The starting design was a helical minibinder of 92 residues, and the modelling could not say with confidence how it sat on its target, the antitoxin HicB from Microcystis. All the structures and binding outcomes here were computed, not measured.

The target sequence: MSTSNKTKLESLEFYLGLKYPITIYPDDDEGYVSEIKDLPGCFTQGETIEETLANIDDARKLWLETAYEYGDHIPLPSTNIMGEVESF

The starting binder: SARRAFKLLLRLAISLHGAPREDIRRALAVIVKHAYRMQRRPLSEEELEEIVESIMRVFDRAKPAKSSEEIRRFMERSEEFQELIEYIMGLR

Each candidate was built on the best design up to that point, which we'll call the reference, and was judged against it.

## Candidate 1: R3E

We began in the binder's first helix with R3E, and the predicted effect was negative. The change reversed a charge, which may have been unwelcome to a target so rich in acidic residues. Neither version had a reliable placement, though, so no particular contact could be blamed. The start remained the reference.

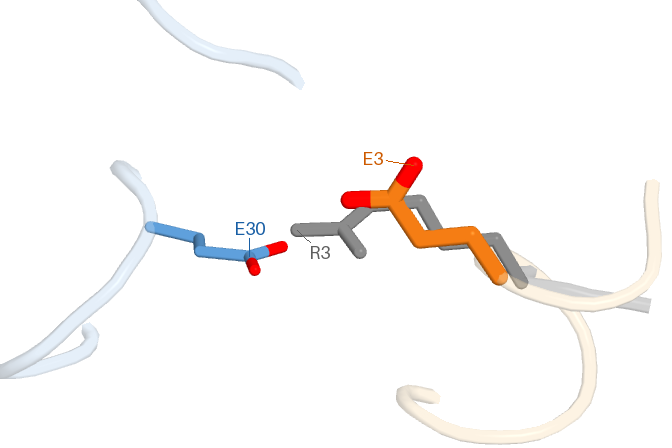
R3E near target E30, with the old binder laid onto the new pose, the old side chain in gray, the new one in orange and the target in blue. These views use one predicted model apiece and draw its polar contacts as dashes; the discussion ignores those that don't recur across predictions.

## Candidate 2: R11S

Two turns along that helix, R11S scored below the reference and was dropped. A long, positive side chain became a short, polar one, but with the complex still uncertain, we had no contacts to explain the result.

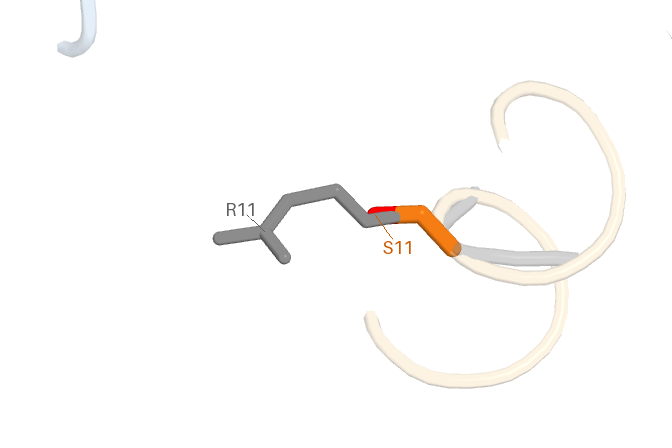
R11S, with the old binder overlaid on the new pose and no target residue near enough to draw.

## Candidate 3: S1R and R4D

Pairing S1R at the binder's tip with R4D in its first helix left predicted binding about the same. The added arginine may have offset the lost one, although without a settled pose that was only a guess. Neither change was kept.

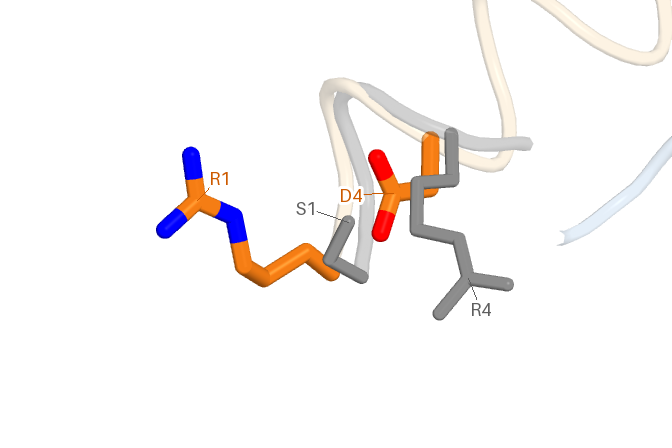
S1R and R4D, with the old binder overlaid on the new pose and no target residue within drawing range.

## Candidate 4: R11L

Back at binder position 11, R11L was predicted to diminish binding. Again the placement was unresolved. Since both a polar and a hydrophobic replacement had fallen short, arginine's charge or reach may have mattered, and it stayed.

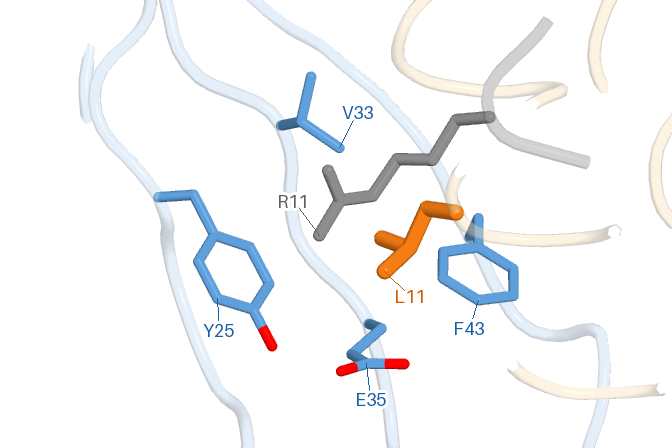
R11L with target Y25, V33, E35 and F43.

## Candidate 5: A29I

Moving to the binder's second helix, A29I made predicted binding far stronger. For the first time the binder had a well-defined position, with its new isoleucine resting against target Y70. A branched hydrocarbon can cover more of an aromatic ring than alanine's methyl group can, and that plausibly helped anchor the helix. This candidate became the reference.

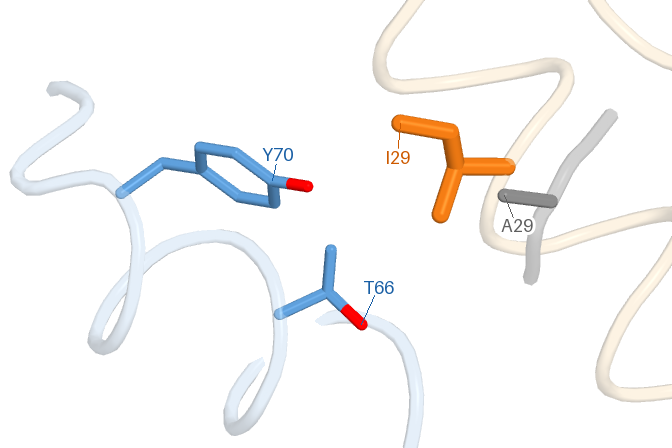
A29I with target T66 and Y70.

## Candidate 6: R4M and K33L

R4M in the first helix, together with K33L in the second, had a negative predicted effect. Binder R4 had lain against target D27 and Q45, hydrogen-bonded to Q45 and the backbone of E30, and formed a salt bridge with E47. Methionine kept only the packing against Q45. At binder position 33, leucine touched target L62 just as lysine had.

The lost polar contacts were a likely cause, but the two changes were not separated, and both were discarded.

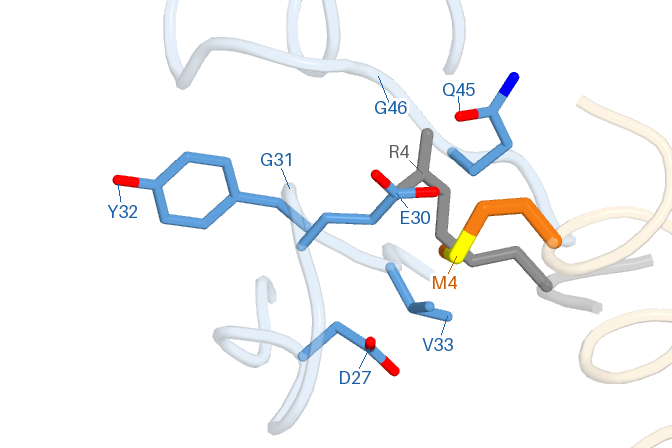
R4M among target residues including D27, E30 and Q45.

## Candidate 7: V30Y and H34Y

With V30Y and H34Y, both in the second helix, predicted binding was weaker. Binder V30 had nestled against target L62, W63 and T66. Tyrosine gave up L62 and reached A67 and D72 instead. Binder H34 had hydrogen-bonded to target T44 and D58, whereas its replacement bonded to the backbone of N55.

Over on the first helix, salt bridges to target E35 and E47 disappeared, while one to D29 formed. Perhaps the bulkier rings shifted the whole binder, though neither could be singled out. The reference stood.

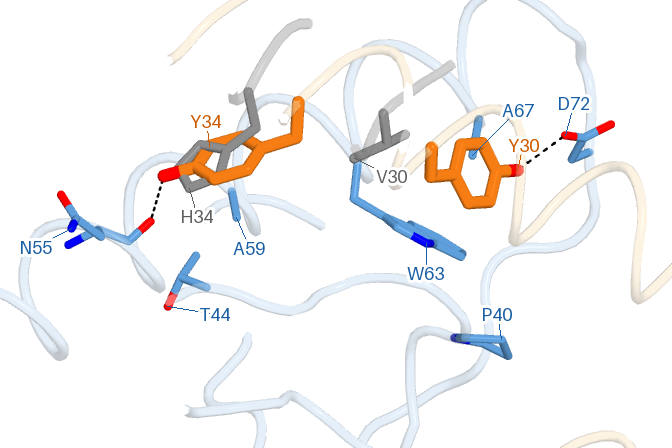
V30Y and H34Y with target residues including T44, N55, W63, A67 and D72.

## Candidate 8: I29F

I29F, in the second helix, scored far below the reference. Isoleucine had leaned on target Y70, but with phenylalanine the binder could no longer be placed reliably. Think of the three residues we had seen here: alanine was apparently too small, and phenylalanine too large or the wrong shape. Isoleucine was retained.

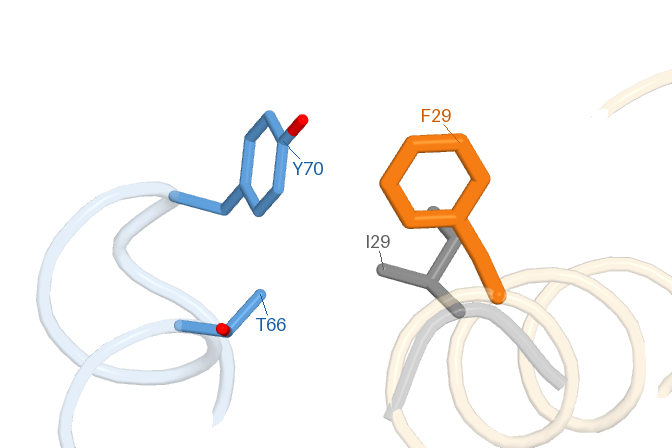
I29F with target T66 and Y70.

## Candidate 9: A27Y

For A27Y, also in the second helix, the predicted effect was strongly negative. Alanine had only grazed the target loop at P40 and G41. Tyrosine pressed against target P40 and W63, while binder R4 lost its contact with target D27 and its hydrogen bond to Q45, and binder L8 left target T44. The ring probably acted as a wedge, gaining local contact at the first helix's expense. It was not kept.

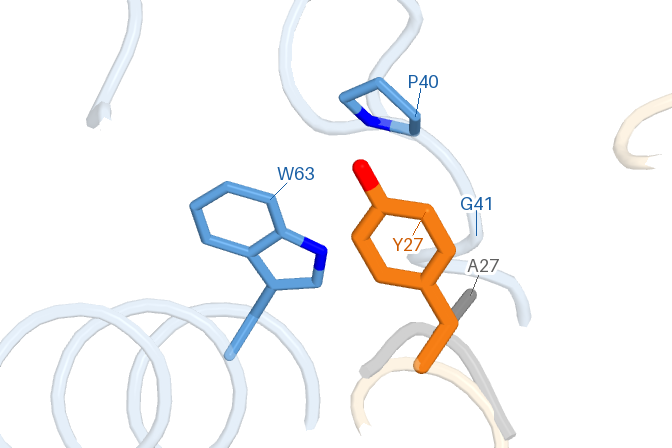
A27Y with target P40, G41 and W63.

## Candidate 10: A5L and M38S

The combination of A5L in the first helix and M38S in the second was predicted to diminish binding. Binder A5 had brushed target Q45, and binder M38 had rested on target N55. Neither replacement held a consistent contact. Serine was probably too short to stand in for methionine, but the leucine might also have contributed, and both were set aside.

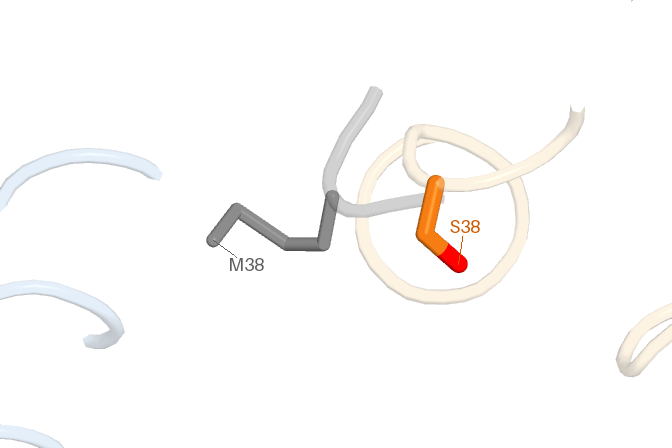
M38S, with the old binder overlaid on the new pose and no target residue close enough to show.

## Candidate 11: A27G

A27G, in the second helix, scored above the reference. Glycine itself only skimmed target G41, and the larger differences lay on the first helix. Binder K7 gained a salt bridge to target D29, and binder L12 and S15 settled against target G41 and F43, respectively. In exchange, binder R4 lost its packing against target D27 and a hydrogen bond to Q45, and binder L8 lost target V33.

Glycine usually costs a helix some stability, but here removing a methyl group may have let the binder sit closer to the target loop. The change was carried forward.

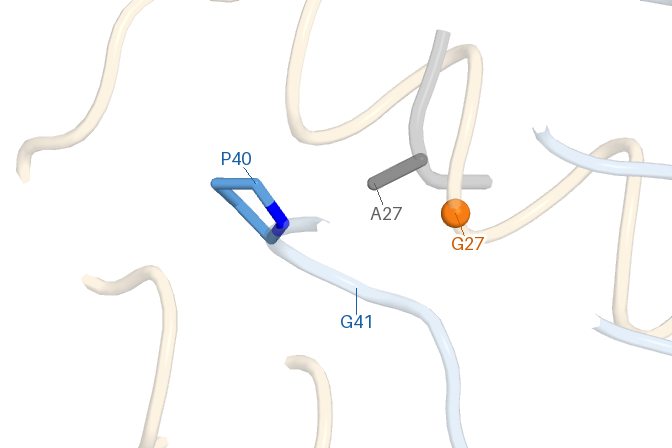
A27G with target P40 and G41.

## Candidate 12: R4Y

Predicted binding was weaker with R4Y in the first helix. In this reference, the arginine lay against target Q45 and made a backbone hydrogen bond to it. Tyrosine touched both Q45 and E30 on the target but lacked that bond. It also removed a positive charge from an acidic neighborhood, and either loss might have mattered. We continued with arginine.

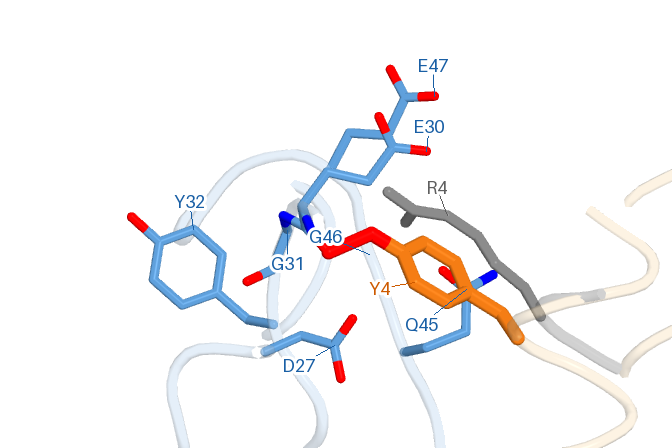
R4Y among target residues including D27, E30, Q45 and E47.

## Candidate 13: G27N

G27N, back in the second helix, was predicted to diminish binding sharply. Asparagine made fuller contact with target G41 and even hydrogen-bonded to W63. But its neighbors rearranged: binder R26 and I29 lost target T66, and binder V30 traded target A59 for T66.

Glycine had outscored alanine, and both larger residues had fared badly, suggesting that this position had very little room. Glycine stayed.

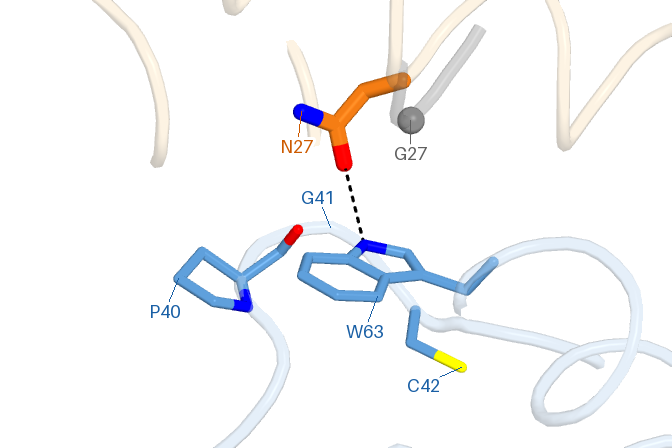
G27N with target P40, G41, C42 and W63.

## Candidate 14: E22R and L28I

Two changes in the second helix, E22R and L28I, were together predicted to boost binding. Binder E22 had made no lasting contact, whereas arginine formed a salt bridge with target D72 and a hydrogen bond to the backbone of Y70. Farther away, binder R4 gained a salt bridge to target E51.

Binder position 28 had no regular partner on the target before or after. The contacts therefore pointed toward the arginine, although no candidate tested it alone. Both changes entered the reference.

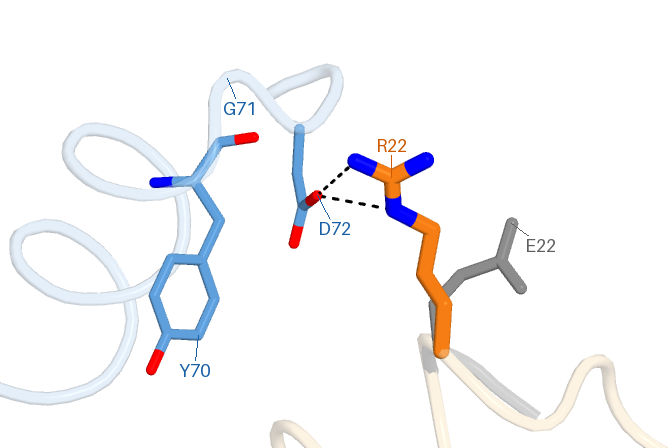
E22R with target Y70, G71 and D72.

## Candidate 15: R37K and E49Q

With R37K in the second helix and E49Q in the third, the predicted effect was roughly neutral. Lysine preserved arginine's salt bridge to target D58 but not its packing against D58 and L62. Meanwhile, binder H34 picked up contact with target L62, and binder position 49 remained unengaged. Keeping the charge pair may have been enough. The reference was left as it was.

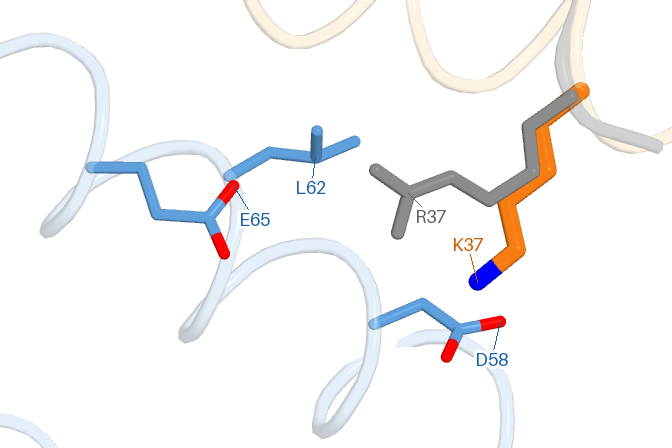
R37K with target D58, L62 and E65.

## Candidate 16: R3E and L12K

The candidate carrying R3E and L12K, both in the first helix, scored far below the reference. Binder R3's salt bridge to target D29 vanished, and lysine at position 12 hardly met target G41 and F43, where leucine had fitted. Binder K7 also lost its salt bridges to target D27 and D29, and binder S15 came away from target F43.

Repulsion from the acidic loop and a charge placed in a hydrophobic contact were both plausible causes. R3E alone had scored below the start, but that different background could not tell us its share here. Neither change was adopted.

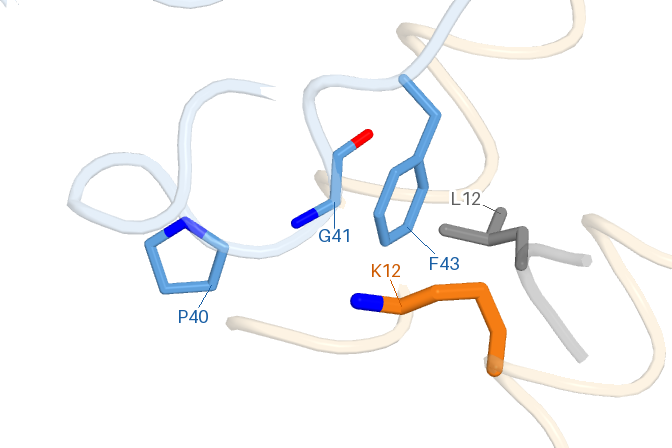
L12K with target P40, G41 and F43.

## The best design and what the predictions favored

The best of the series was candidate 14, carrying E22R, A27G, L28I and A29I. It scored far above the start and had a confidently predicted interface.

Its sequence: SARRAFKLLLRLAISLHGAPRRDIRRGIIVIVKHAYRMQRRPLSEEELEEIVESIMRVFDRAKPAKSSEEIRRFMERSEEFQELIEYIMGLR

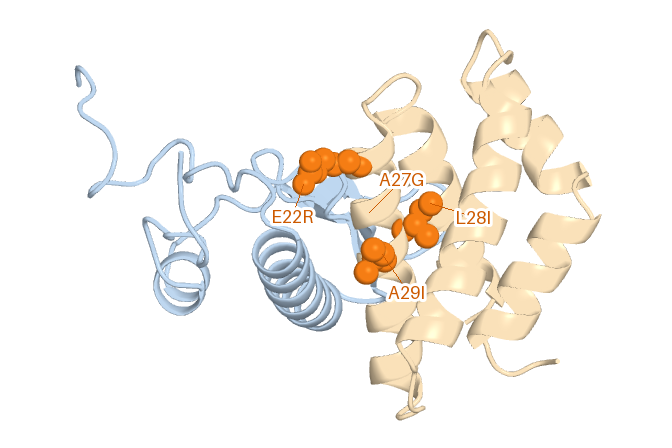
The whole final complex, with the target in pale blue, the binder in pale orange and the side chains that differ from the start as orange spheres.

So what did this target want? The predictions favored two helices with a hydrophobic center and positive charges around it. On the binder's first helix, L8, R11, L12 and S15 gathered around target F43. On the second, binder R26, I29, V30 and K33 covered the target helix from A59 to Y70, while binder H34 hydrogen-bonded to target D58.

Around that center, binder R3 and K7 met the target's acidic loop at D27 and D29. Binder R4 paired with target E51, binder R37 with target D58, and binder R22 and R26 with target D72. Lysine appeared acceptable at position 37. Several of these roles rested on the modelled structure alone.

The clearest preferences came from single changes to the binder: a medium-sized, branched hydrophobic residue at 29, glycine at 27, and arginine over tyrosine at 4. The predictions argued against phenylalanine at 29 and added bulk at 27. From paired changes, they also disfavored tyrosines at 30 and 34 together, leucine at 5 with serine at 38, and an acid at 3 combined with lysine at 12. A new local contact was generally not favored when it came at the cost of the surrounding fit.